Mutating a nanobody against the tRNA-binding domain of the phenylalanine–tRNA ligase beta subunit

Target domain, from Lactobacillus johnsonii: AEGLKKIVVGHILECEDIEGTHLHKCQVDVGEEEPIQIVCGAPNVAAGEDVIVALHGARIAGNEKIKRGKIRGIKSNGMICGLQEIGFEDKVVPAKYADGIFVFPKDADVKPGEEVY

Starting nanobody: EVQLVESGGGLVQPGGSLTLSCAASGSISSIDYMAWYRQAPGKKRELVAEINSGGSTKYMDSVKGRFTISRDNAKNSVYLQMNSLRAEDTAVYYCAAEVKFGVSVVTEHWGQGTLVTVSS

The target site combines nonpolar residues (L23, I60, I71, M79), acidic E64 and E85, basic R72 and exposed backbone at G41. The nanobody meets it mainly through CDR3, with Y33 joining from CDR1. All structures and effects described here come from computation, not from experiment.

Numbering is sequential along each chain, and residues belong to the nanobody unless marked as the target's. Each mutant is made from, and compared with, the parent sequence, meaning the best design so far.

What is the predicted binding outcome of Y33F with G102I?

Result: Essentially unchanged binding, so neither mutation is kept. In CDR3, I102 rests against target Q84 and E85, where glycine only grazed E85. However, F33 loosens the contact with target R72, and K100 and S104 lose their hydrogen bonds to target G41. The gains and losses may cancel.

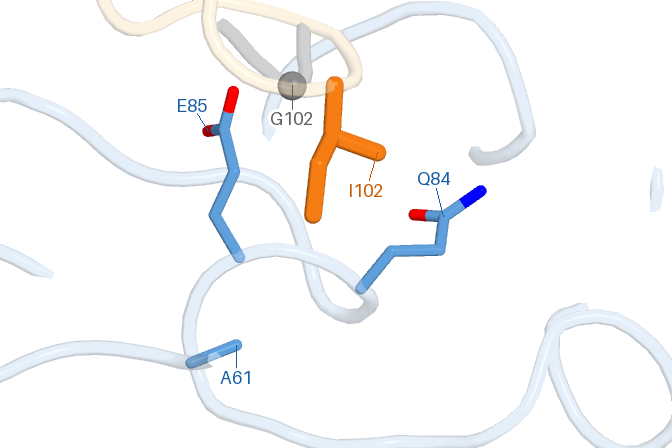
G102I near target A61, Q84 and E85, with the old side chain gray, the new one orange and target residues blue. Here and below, any dashes link polar atoms that lie close in one sampled model; the description keeps to bonds found in a majority of the models.

Does K100I, in CDR3, tend to improve or spoil modelled binding?

Result: It tends to spoil it, and lysine stays. K100 donates a hydrogen bond to the backbone of target G41, which an isoleucine side chain cannot do. The mutant cannot be placed reliably, though, so its contacts cannot establish the cause.

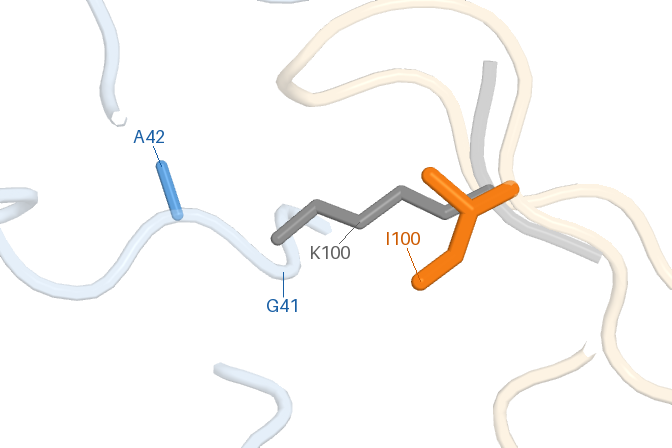
K100I beside target G41 and A42.

Are F101L, G102T, V105Y and V106I together a predicted gain, loss or wash?

Result: Gain, and all four CDR3 mutations enter the parent sequence. Y105 keeps valine's contact with target M79, reaches target I66 and hydrogen-bonds to the backbone of target K67, using both its broad ring and its polar character. T102 settles against target M79 and E85. L101 gives up most of phenylalanine's contact with target I60 and E64, while I106, like valine, lies against target L23 and I71. No single mutation can take the credit.

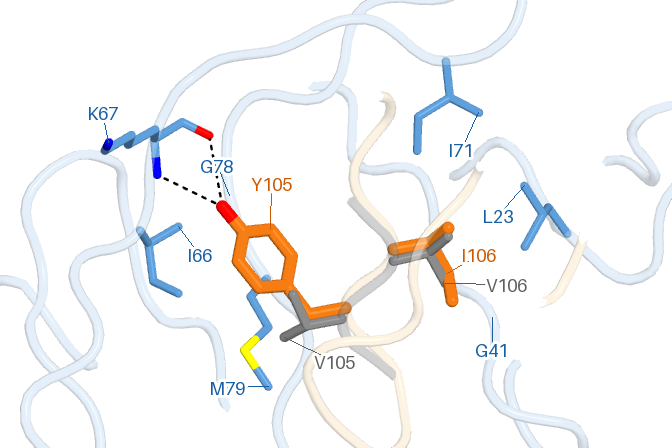
V105Y and V106I with target L23, I66, K67, I71 and M79.

Does the S104L mutant show enhanced predicted affinity over the parent sequence?

Result: Yes, enhanced, and L104 is carried forward. Serine at this CDR3 position hydrogen-bonds to the target backbone at G41 and I80. Leucine instead nestles among target A42, E85, G100 and I101, and its backbone bonds to E85. Filling this space with a nonpolar side chain appears to be worth more than serine's polar contacts.

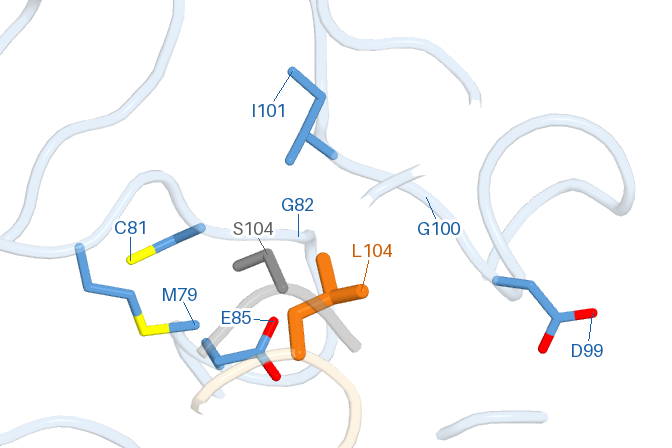
S104L among target M79, E85, G100 and I101.

How does computed binding shift, if at all, with K100R and V103K?

Result: It shifts upward, and both are kept. K103 retains valine's backbone bond to target E85, adds salt bridges to target D90 and D99, and bonds to the backbone of target A98. R100 only brushes target H22 and G41, where lysine no longer had a stable contact, and D32 in CDR1 engages target H22. A positive charge facing the acidic patch is the likelier explanation, although the mutations are not separated here.

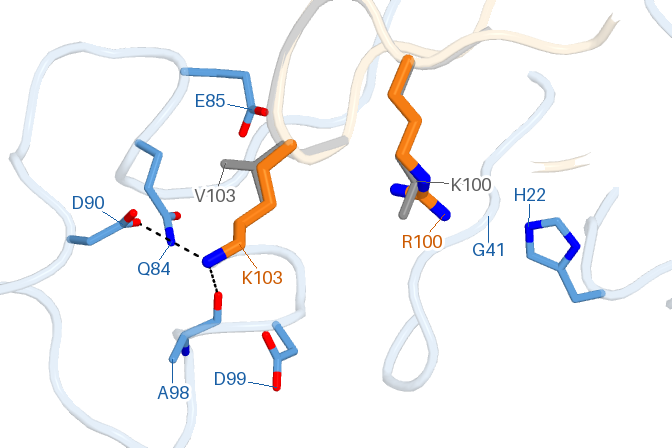
V103K and K100R with target H22, G41, E85, D90 and D99.

How would you characterise the predicted outcome of L104T with I106E?

Result: Greatly impaired binding, so the parent sequence stands. T104 hydrogen-bonds to target E85 but loses leucine's packing against target E85 and I101. E106 bonds to target H22, yet puts a charge where isoleucine lightly met nonpolar target L23 and I71. Either mutation could be responsible.

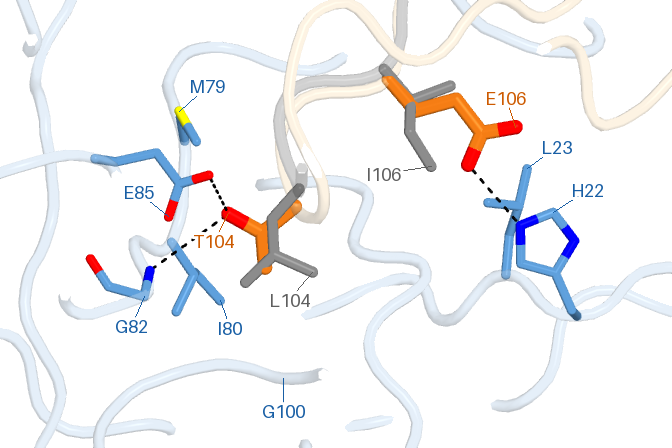
L104T and I106E with target H22, L23, E85 and G100.

Is L104T alone expected to improve or spoil binding?

Result: It is expected to spoil it badly, and leucine stays. Threonine still touches target G100 and I101 and hydrogen-bonds to target E85, but leucine's backbone bond and packing with E85 are gone. This mutation is enough for a large loss, probably because a short, polar side chain fills the space poorly. The separate effect of I106E remains unknown.

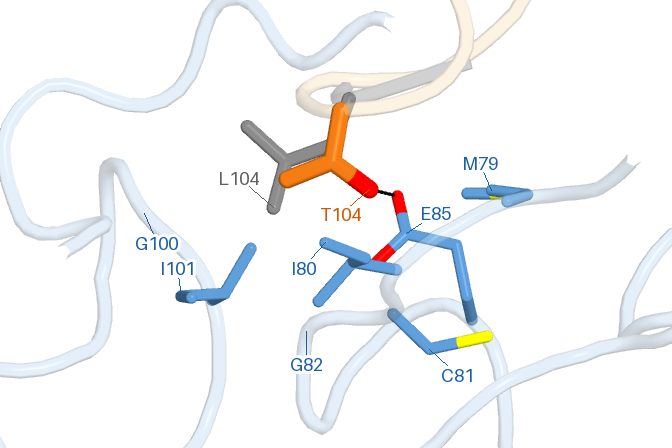
L104T among target M79, E85, G100 and I101.

Does E98I, in CDR3, enhance modelled affinity?

Result: Yes, and I98 joins the parent sequence. Isoleucine gives up glutamate's salt bridge with target R72 while still lying against target I71 and R72. Meanwhile, Y33 leaves target R72 to contact target T21 and hydrogen-bond with target H22. Nonpolar packing and this rearrangement seem to outweigh the lost charge pair, perhaps because a charged group pays a price for leaving water.

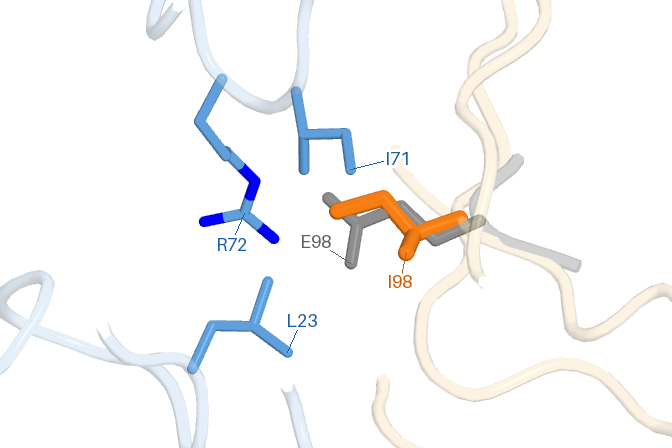
E98I beside target L23, I71 and R72.

L101Q with K103D: a computed gain, loss or wash?

Result: Loss, and both are dropped. Q101 replaces leucine's packing against target E64 with a hydrogen bond. D103 loses lysine's salt bridges to target D90 and D99 and scarcely reaches target E85. Repulsion from this acidic patch is a plausible cause, though L101Q may contribute.

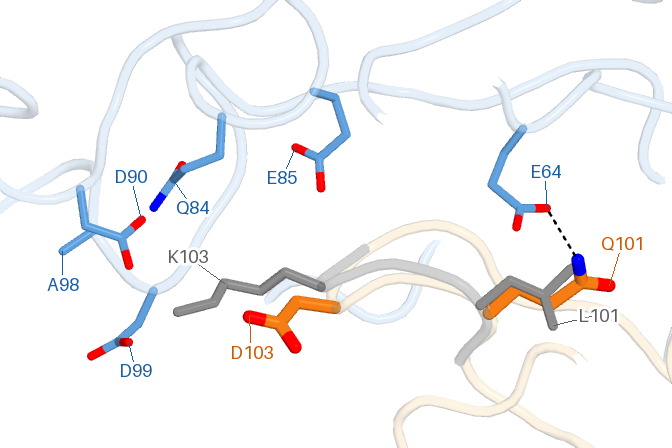
K103D and L101Q with target E64, E85, D90 and D99.

Which way, if either, does predicted binding move with E50D in CDR2?

Result: It moves upward, and D50 is retained. Both glutamate and aspartate form a salt bridge with target R72. The shorter side chain may hold that pairing with less flexibility, but the contacts themselves do not explain the improvement.

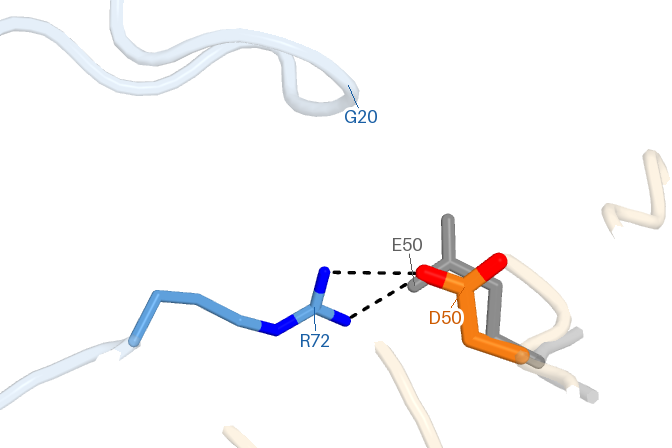
E50D near target G20 and R72.

What binding outcome is predicted for R100H?

Result: Roughly unchanged binding, so arginine stays. R100 hydrogen-bonds to the backbone of target G41 in the current parent sequence, whereas histidine finds no lasting contact. Contacts made by Y33, T102 and K103 also slip without evident cost. The bond from position 100 appears dispensable.

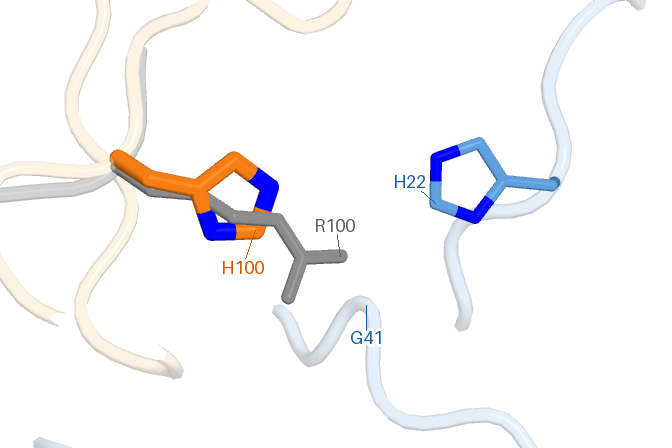
R100H beside target H22 and G41.

Do R100Y and K103E together tend to improve or spoil computed binding?

Result: They tend to spoil it, and neither is kept. Y100 loses arginine's bond to target G41 and only skims the surface. E103 loses lysine's salt bridge to target D90 and its backbone bond to target E85. As with K103D, an acidic side chain faces an acidic patch, which suggests a charge mismatch.

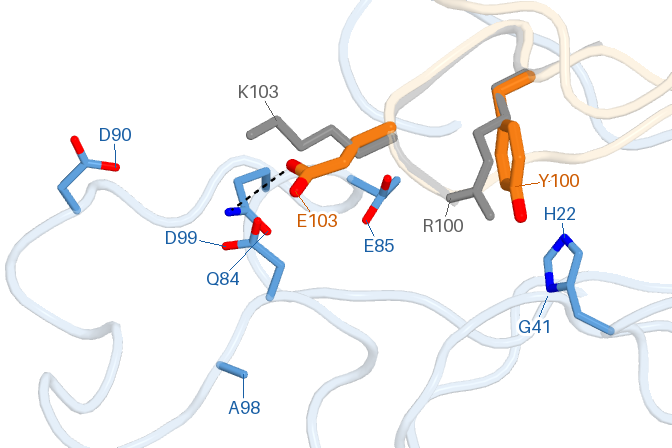
K103E and R100Y with target H22, G41, E85, D90 and D99.

Is L104M a modelled gain, loss or wash?

Result: Wash, and the parent sequence keeps leucine. Methionine reproduces its packing against target A42, E85, G100 and I101, along with the backbone bond to E85. This supports the idea that the position needs nonpolar bulk more than leucine's exact shape.

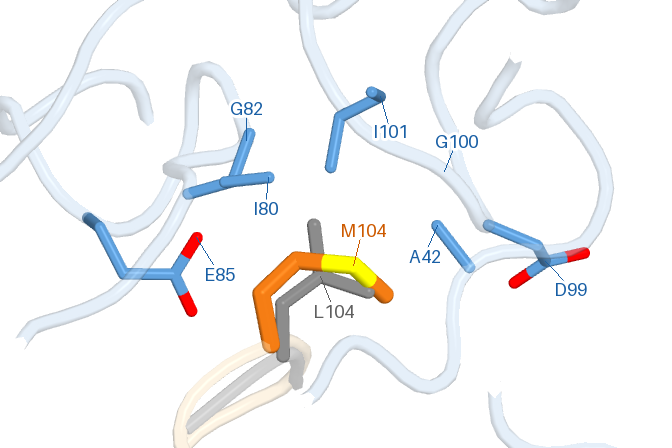
L104M among target A42, E85, G100 and I101.

Does R100Y alone give higher predicted affinity than the parent sequence?

Result: No, comparable, and R100 remains. Tyrosine trades the hydrogen bond to target G41 for glancing contact with target H22, L23 and G41. Since this costs little, the earlier loss with R100Y and K103E points to K103E.

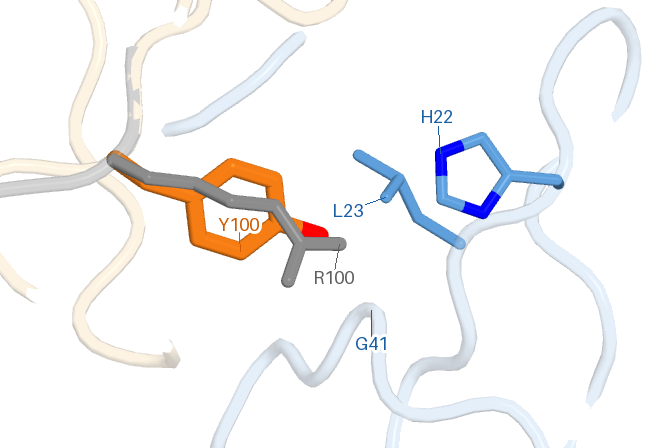
R100Y near target H22, L23 and G41.

How does modelled binding shift, if at all, with D32N, Y33T, T102G and L104S?

Result: It shifts sharply downward, and all four are discarded. In CDR1, the hydrogen bonds from D32 and Y33 to target H22 disappear. N32 turns to target T21 and L23, and T33 makes only faint contact. In CDR3, G102 loses threonine's hold on target E85, while S104 exchanges leucine's packing for bonds to the target backbone at G41 and I80. The loss fits the earlier preference for leucine over serine, but cannot be assigned to one mutation.

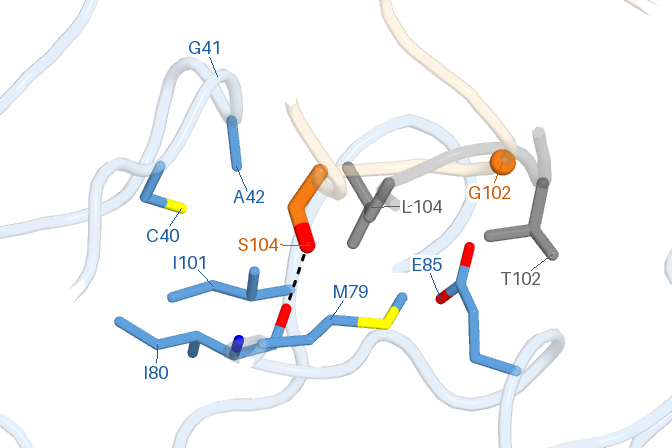
L104S and T102G with target G41, A42, I80, E85 and I101.

What is the expected binding outcome of R100G with Y105P?

Result: Greatly impaired binding, leaving the parent sequence as it is. The mutant has no trustworthy modelled placement, so any explanation is tentative. Proline lacks the aromatic ring that lies against target I60, I66 and M79, and it constrains the backbone. Glycine removes the side chain that bonds to target G41 and adds flexibility. Together they may distort CDR3.

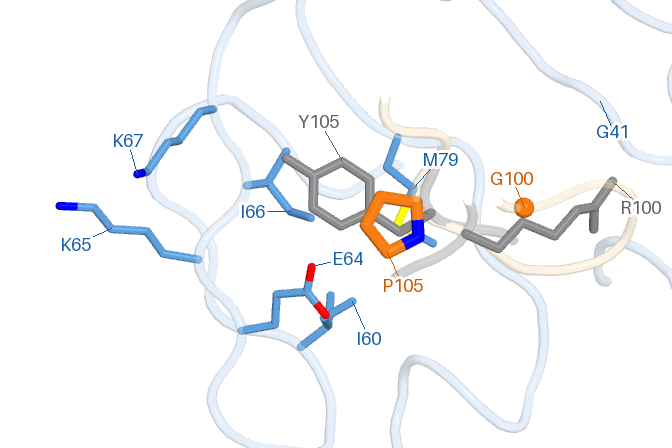
Y105P and R100G with target G41, I60, I66, K67 and M79.

The best design overall is the parent sequence established by E50D. It carries E50D, E98I, K100R, F101L, G102T, V103K, S104L, V105Y and V106I. Its predicted binding is far better than that of the starting nanobody, and its interface is modelled with confidence.

Final nanobody: EVQLVESGGGLVQPGGSLTLSCAASGSISSIDYMAWYRQAPGKKRELVADINSGGSTKYMDSVKGRFTISRDNAKNSVYLQMNSLRAEDTAVYYCAAIVRLTKLYITEHWGQGTLVTVSS

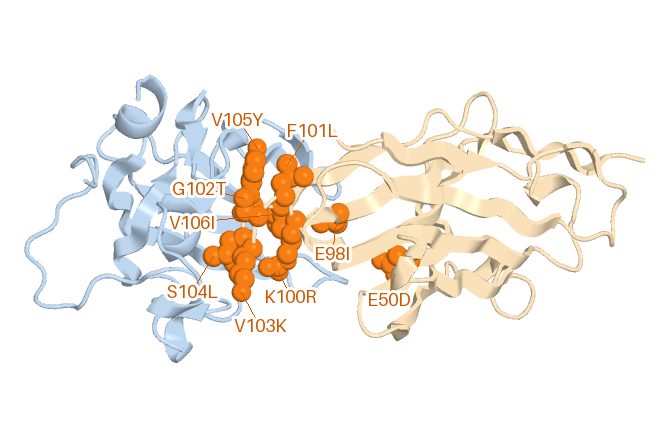
The final complex, with the target pale blue, the nanobody pale orange and side chains that differ from the start as orange spheres.

Against this target, the predictions favor a CDR3 that combines nonpolar packing with a well-placed positive charge. The clearest preference is for leucine or methionine at 104, against target A42, E85, G100 and I101. Isoleucine is preferred to glutamate at 98, beside target I71 and R72, and lysine at 103 suits the acidic patch around target D90. Tyrosine at 105 covers target I60, I66 and M79, isoleucine at 106 meets target L23 and I71, and threonine at 102 bonds to target E85, although these three are tested only in combinations.

Outside CDR3, the favored design pairs aspartate at 50 with target R72 and hydrogen-bonds D32 and Y33 to target H22. Position 100 accepts arginine, histidine or tyrosine about equally, though isoleucine fares worse than lysine in the starting nanobody. The predictions argue against small polar residues at 104, acidic residues at 103, and glycine at 100 combined with proline at 105.